The target is the osmotically-inducible lipoprotein OsmE from Stutzerimonas nitrititolerans: MLKHAFIAIGLVTAVSGCASNSQNPLDRVTYRGEPLVKDVKHGMSQERVLALGGEPSSVTPRTARPGLCQEYVLYHDGHETPYYVTFDSSGHVDGKGFLTCAQMEENQR

The starting binder is an antibody Fv, its heavy (H:) and light (L:) chains each numbered sequentially: VH: QVQLVESGGGLVQPGRSLRLSCAASGFTFRHINMHWVRQVPGKGLEWVSGINNRGDTTVYADFVKGRFTIARDNAKNSLFLQMNSLRAEDTALYYCAKVLPWSPDLFDGMDVWGQGTTVTVSS VL: AIQMTQSPSSLSASVGDRVTITCRTSQTSLGIFNWYQQKPGKAPKLLIYDDDSLESGVPSRFSGSGYGTDFTLTISSLQPEDFATYFCQQIYGYSMAFGQGTKVEIK

In silico complex, binder last:
Amino acid sequence: MLKHAFIAIGLVTAVSGCASNSQNPLDRVTYRGEPLVKDVKHGMSQERVLALGGEPSSVTPRTARPGLCQEYVLYHDGHETPYYVTFDSSGHVDGKGFLTCAQMEENQR
Amino acid sequence: QVQLVESGGGLVQPGRSLRLSCAASGFTFRHINMHWVRQVPGKGLEWVSGINNRGDTTVYADFVKGRFTIARDNAKNSLFLQMNSLRAEDTALYYCAKVLPWSPDLFDGMDVWGQGTTVTVSS
Amino acid sequence: AIQMTQSPSSLSASVGDRVTITCRTSQTSLGIFNWYQQKPGKAPKLLIYDDDSLESGVPSRFSGSGYGTDFTLTISSLQPEDFATYFCQQIYGYSMAFGQGTKVEIK
């Protein structure tokens, strides 16, 4: 009389959603001399940021909270790196970093 | 007002477990990176673990070596530290701390700290 | 791993004195420095972030400076409420360390 043996089923767990966007931590070093990086401070006016960095590559409304996101492209040694500056509803800086505005917005959802 | 309140500390025997909690209020918790830092009274500060705002990146100090797990529940504005296989050297005051709100970096200045919760690991 | 040497480990000074606390790091000069104040029985308080930026509500007598591997916290005119322990912190990528602290005592 033969008994049949069963079954090792590997359990495949569901993959969670997209990982958060991360900036390269060395970009803060590479671009330390850039006015937008070294001189833009929390609470700074949009007019002052324009004076420091000139025209952004794009300006988009924020979606995770009220305000605007200005996106720049920083250049070093053949590489282009995105850099954002965000403003609150009063037009004062409340964020900056080495991501696109879209990547920053995705992280804040 | 921004506030962080730790709880879950206590006296435990070596090899046992504790779970620390940190209740956050006064800011948008899901936007903010968080850390646990510990201190032996009268001594220096020692970073333990960090977690990004969405909870999908966790980092740990080498001395915890897979014994501790950081987690967050953004719907409940809560940060957690599961501490397993506790040792006498884990005895400390444990703080939760939030990162500056304008920083995209997991590691940056920590502008608000809780009052701490004491963990004592002793036979 | 980052090695931080904070000096002095303690000091005594009079109200009105200029106080200087120095951190030296084994990591190359490319990190970010922060400074914290801790009073007995209290949590650390952020004073200076991003090398030289003053946190909101911190008196202007506090300043941060430095270059390379040496970073300095200065209190231009010590006040009685400045009696505390001061910690530096360096951040470099996914690595962080605190200095061992400097206890400032008022004469």

None of these binders has been made or tested, and all structures and binding effects are predictions.

The first mutant carries H:W102F and is predicted to bind about as tightly as the starting design, our initial template. In CDR-H3, phenylalanine rests against target His42 just as tryptophan does. The pose shifts, adding contacts with target Arg28 while CDR-H2 loses hydrogen bonds to target Ser20 and Glu106. The gains and losses may cancel, and the template stays.

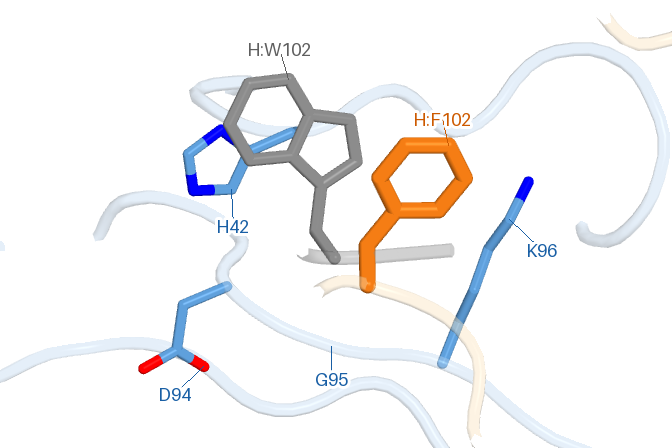
H:W102F beside target His42 and Asp94 to Lys96, with the old side chain gray, the new one orange and target residues blue. Only one of the repeated predictions is pictured each time, with dashes for its possible hydrogen bonds; the text goes by what most predictions agree on, which may be fewer bonds.

The predicted affinity of H:R30L/L:Y94S comes out roughly even with the template. H:Arg30 gives up its hydrogen bond to the backbone of target Gln108, and L:Tyr94 its packing on target Pro25. Neither replacement finds a lasting partner, but H:Arg54 reaches target Arg109 in the adjusted pose, which may help compensate.

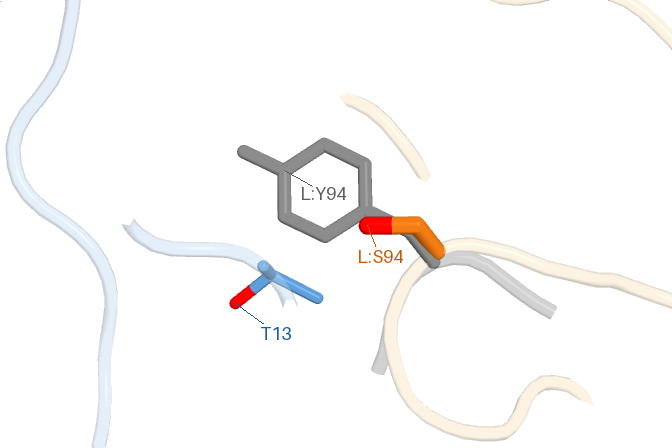
L:Y94S near target Thr13, with the old binder laid onto the new pose.

Against the template, H:D108E/L:S29D ties on predicted affinity. H:Glu108 keeps the aspartate's salt bridge to target Arg28, suggesting that either length of acid can serve. L:Asp29 turns a glancing contact with target Arg32 into a backbone hydrogen bond, but the pair brings no net benefit and is not kept.

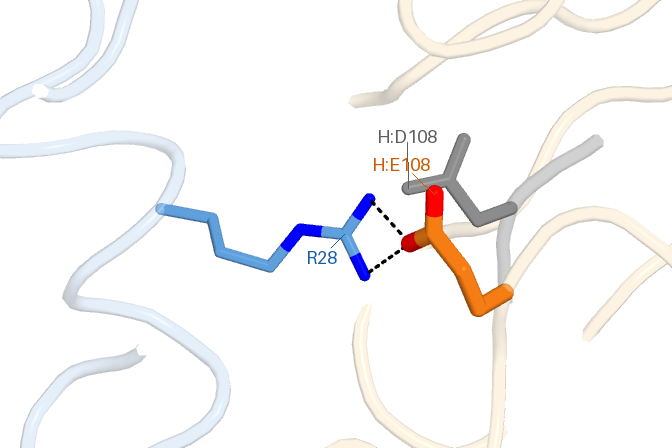
H:D108E beside target Arg28.

For L:G93T, the computed binding verdict is no real change. Glycine in CDR-L3 only brushes target Pro25, whereas threonine has a side chain to pack against it. Meanwhile the binder moves and loses the salt bridge from L:Asp52 to target Lys41, possibly offsetting the gain.

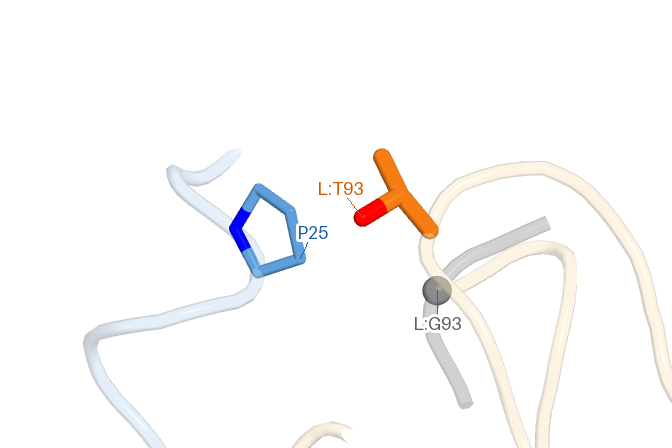
L:G93T beside target Pro25.

With H:W102K in place, the target is predicted to be engaged far worse than by the template. Tryptophan lies against target His42, but the lysine mutant cannot be placed reliably, so its contacts are unknown. A flexible, charged chain is probably a poor substitute for a flat ring, especially near target Lys96.

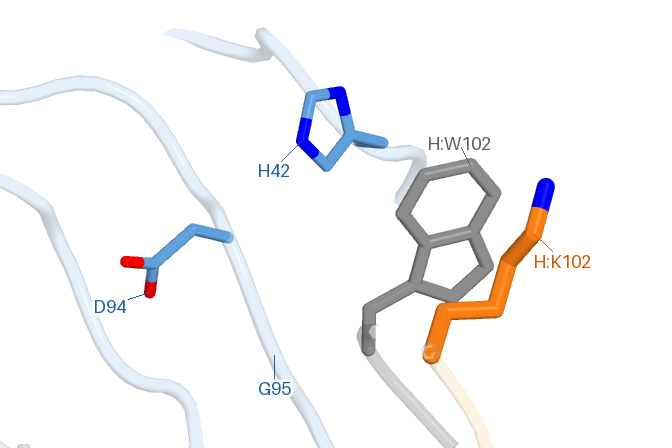
H:W102K with target His42, Asp94 and Gly95.

Following L:D50I, the binder is expected to hold the target less tightly. L:Asp50, in CDR-L2, has no stable target contact in the template, and the mutant's pose is uncertain, so contacts don't explain the loss. One possibility is that an acid suits the neighbourhood of target Arg28 better than a hydrophobic group does.

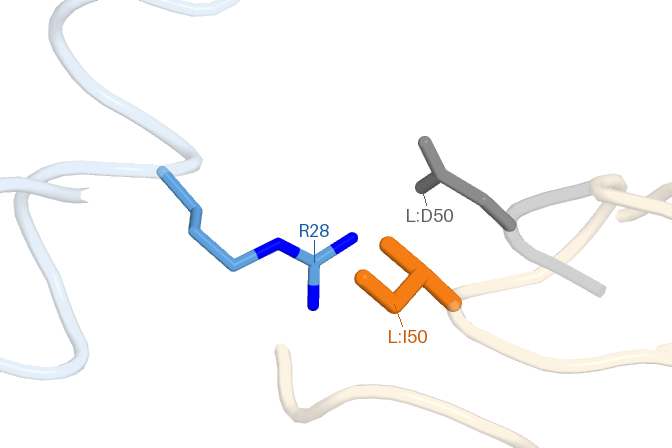
L:D50I with target Arg28.

The modelled affinity of H:R30K/L:G93N comes out about level with the template. Lysine fails to keep the arginine's hydrogen bond to the backbone of target Gln108, and L:Asn93 grazes target Ala8 and Ile9 where glycine grazed Pro25. Both replacements of H:Arg30 have now been tolerated, suggesting that its bond is dispensable. The template is unchanged.

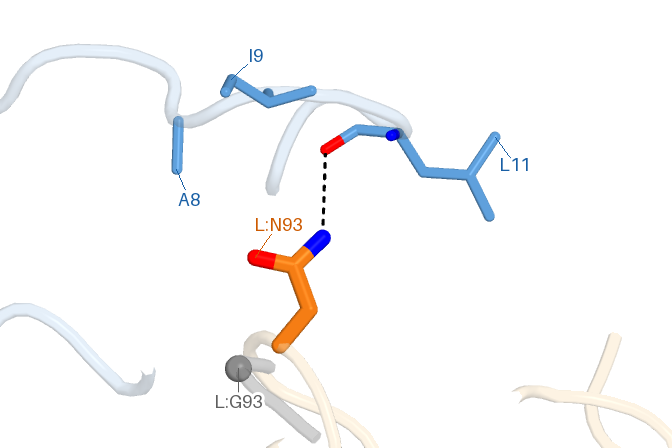
L:G93N near target Ala8, Ile9 and Leu11, with the old binder laid onto the new pose.

H:W102R/L:G93L loses to the template on predicted affinity. H:Arg102 still lies against target His42, and L:Leu93 gains packing on target Pro25 and Leu26, but H:His31 loses its hydrogen bond to target Arg65. The earlier lysine result casts suspicion on a positive charge at H:102, though this pair cannot separate the two changes.

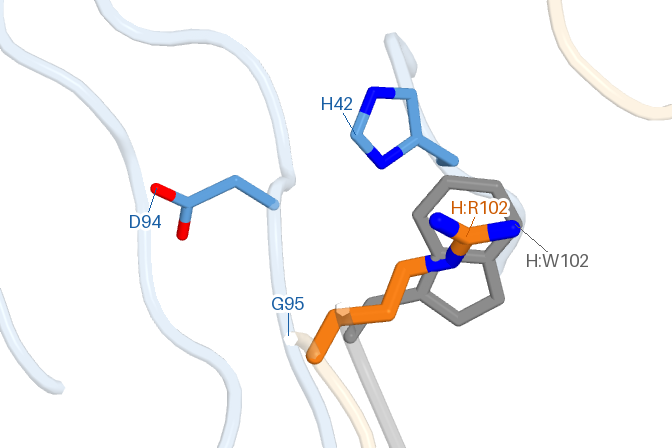
H:W102R with target His42, Asp94 and Gly95.

For H:D105R, the predicted binding verdict is much worse. In CDR-H3, H:Asp105 packs against and hydrogen-bonds to target Gln23, and forms a salt bridge with target Arg28. The mutant has no dependable pose. Reversing the charge likely replaces attraction to that arginine with repulsion, while adding bulk to a close polar fit.

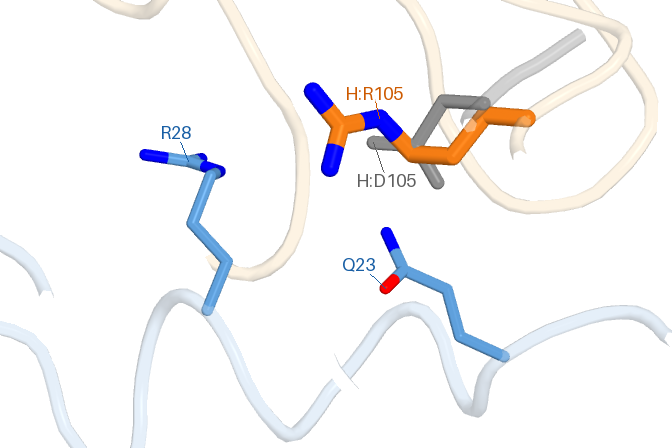
H:D105R with target Gln23 and Arg28.

Following H:S103F/L:L30R, the binder is predicted to grip the target more tightly. H:Ser103 has no consistent partner, whereas phenylalanine packs against target Arg28, Lys96, Gly97 and Phe98. A broad ring suits this mix of backbone, aromatic surface and long side-chain stems. In CDR-L1, the leucine's contact with target Val29 gives way to packing and a backbone hydrogen bond between L:Arg30 and target Arg32, despite their like charges. Either change could contribute, and both enter the new template.

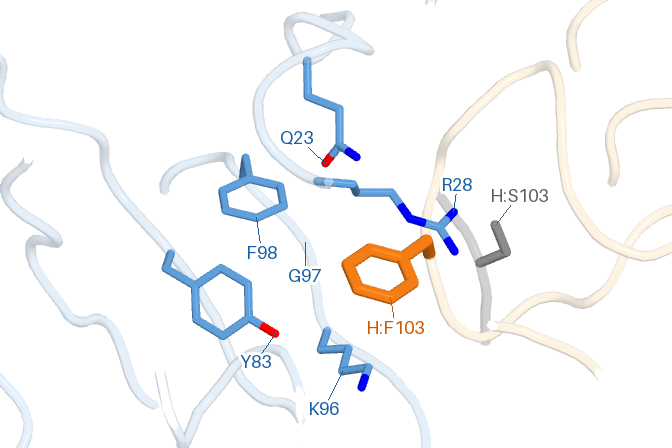
H:S103F among target Gln23, Arg28, Tyr83 and Lys96 to Phe98.

Set against this new template, the computed affinity of L:R30D comes out about even. Aspartate still packs on target Arg32 and replaces the like-charge pairing with a salt bridge. However, L:Gly31 loses its backbone hydrogen bond to that arginine, and L:Tyr92 comes off target Leu26. Charge at L:30 seems to matter little overall, and arginine stays.

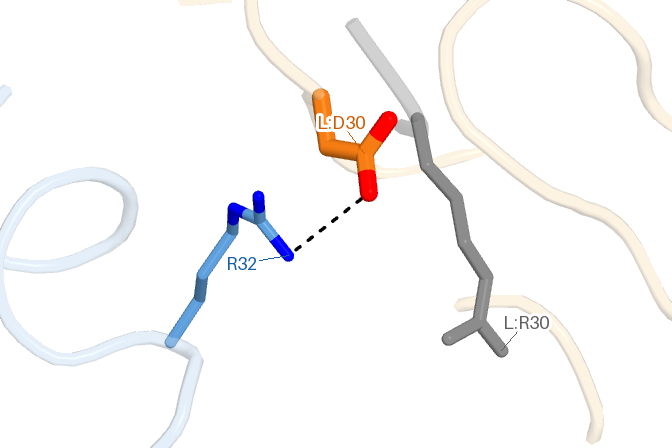
L:R30D beside target Arg32.

Against the template, H:H31E/L:G93F loses on modelled affinity. In CDR-H1, histidine hydrogen-bonds to target Arg65 and the backbone of Gln108, and packs on the latter. Glutamate offers only a salt bridge to Arg65. L:Phe93 turns faint contact with target Pro25 and Leu26 into packing, and the pose moves. The cost could lie in losing target Gln108 or in fitting a bulky group where glycine was.

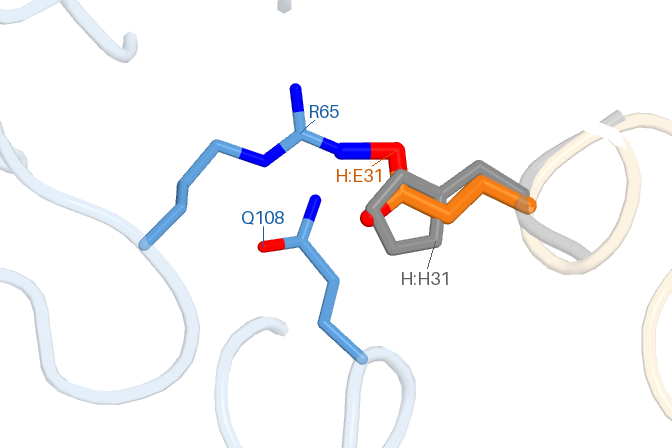
H:H31E with target Arg65 and Gln108, the old binder laid onto the new pose.

For H:N52D/H:P101A, the computed verdict is weaker binding. In CDR-H2, aspartate hydrogen-bonds to target Ser22, where asparagine only skimmed Ser20. Alanine loses the proline's slight contact with target Asp94. Although H:Trp102 gains packing, H:Pro104 and H:Asp105 no longer pack on target Gln23. Removing a rigid proline may unsettle CDR-H3, but neither change is tried alone.

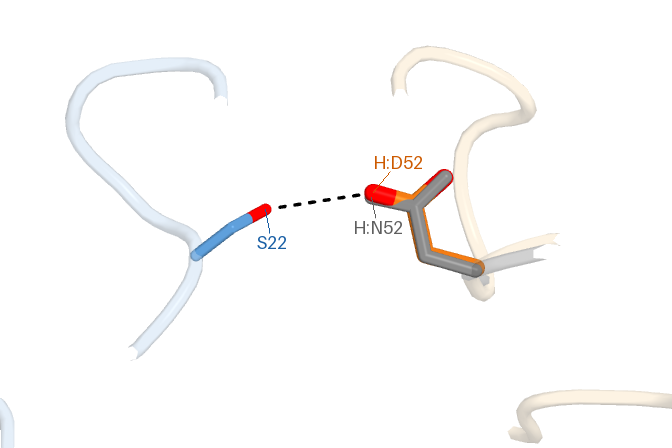
H:N52D near target Ser22, with the old binder laid onto the new pose.

With H:W102F in place, now next to H:Phe103, the target is predicted to be engaged better than by the template. Tryptophan packs on target His42 and Asp94. Phenylalanine keeps those partners, adds target Lys41, Val93, Gly95 and Lys96, and preserves the backbone-to-backbone hydrogen bond with Lys96. The smaller ring appears to settle more closely against the target's strand. This same change was neutral in the starting design, so its value seems to depend on the pose established by H:S103F/L:L30R. It joins the template.

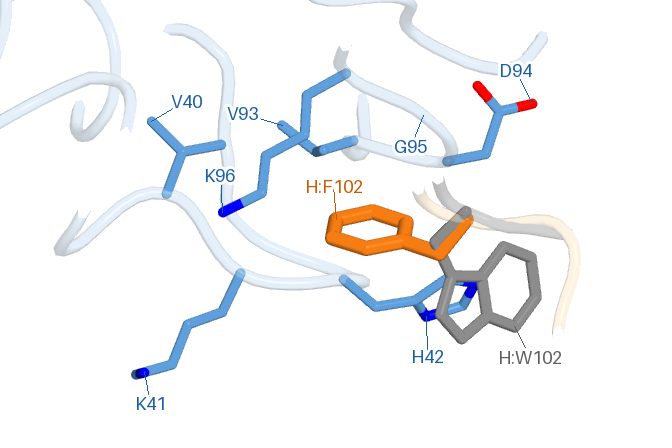
H:W102F among target Val40 to His42 and Val93 to Lys96, with the old binder laid onto the new pose.

Following H:F102Y/L:I32Y, the binder is expected to bind less tightly. H:Tyr102 retains the backbone bond to target Lys96, but its packing shrinks to target His42 alone. L:Tyr32 keeps the isoleucine's contact with target Arg28, adds a hydrogen bond to its backbone and reaches target Arg32. Elsewhere, L:Asp50 loses a salt bridge to target Lys96. The extra hydroxyl at H:102 may spoil a close fit, though the larger L:Tyr32 could also be displacing the binder. Neither is kept.

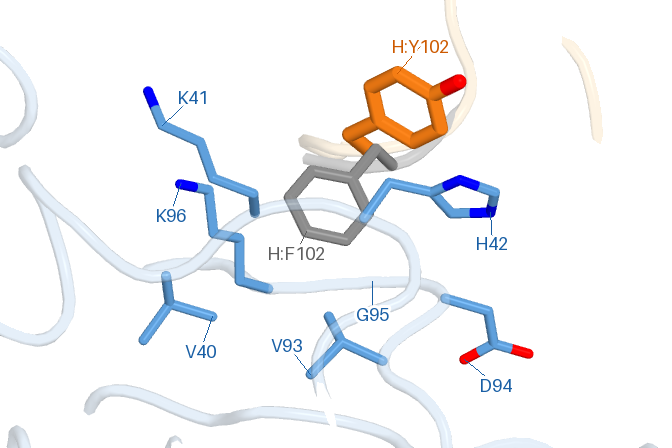
H:F102Y among target Val40 to His42 and Val93 to Lys96.

The best design overall is H:W102F/H:S103F/L:L30R, with a confidently modelled interface and far better predicted binding than the start: VH: QVQLVESGGGLVQPGRSLRLSCAASGFTFRHINMHWVRQVPGKGLEWVSGINNRGDTTVYADFVKGRFTIARDNAKNSLFLQMNSLRAEDTALYYCAKVLPFFPDLFDGMDVWGQGTTVTVSS VL: AIQMTQSPSSLSASVGDRVTITCRTSQTSRGIFNWYQQKPGKAPKLLIYDDDSLESGVPSRFSGSGYGTDFTLTISSLQPEDFATYFCQQIYGYSMAFGQGTKVEIK

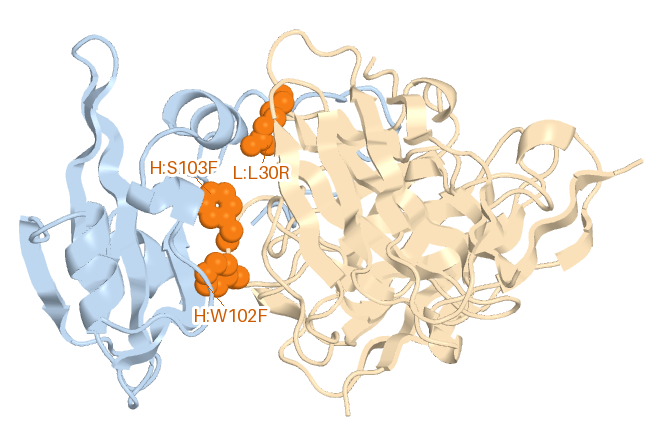
The final complex, with the target pale blue, the binder pale orange and the side chains of H:W102F/H:S103F/L:L30R as orange spheres.

Against OsmE, the predictions favor a CDR-H3 that lays aromatic rings along the target's strand from Val93 to Gly97. H:Phe102 fits between that strand and target Lys41 and His42, while H:Phe103 spans target Gln23, Arg28 and Lys96 to Phe98. Phenylalanine beats tryptophan at H:102 only in the design that already carries H:Phe103 and L:Arg30, so a neutral change can be worth revisiting once its surroundings differ.

They also favor acids facing the target's basic residues. H:Asp105, H:Asp108 and L:Asp50 all pair with target Arg28, and glutamate appears acceptable at H:108. L:Asp50 also reaches target Lys96, and L:Asp52 pairs with target Lys41. Around these sit the packing contacts of H:Pro104 on target Gln23, L:Ile32 on Arg28 and H:His31 on Gln108. There seems to be more freedom at H:30, L:30 and L:94.

The clearest things to avoid are a positive charge at H:102 or H:105 and a hydrophobic replacement for L:Asp50. Large side chains at L:93, tyrosines at H:102 and L:32, and the changes at H:31, H:52 and H:101 are suspect too, though each was seen only as part of a pair. An added contact often comes with a loss elsewhere, so the predictions favor changes that leave the CDR-H3 packing and its surrounding salt bridges intact.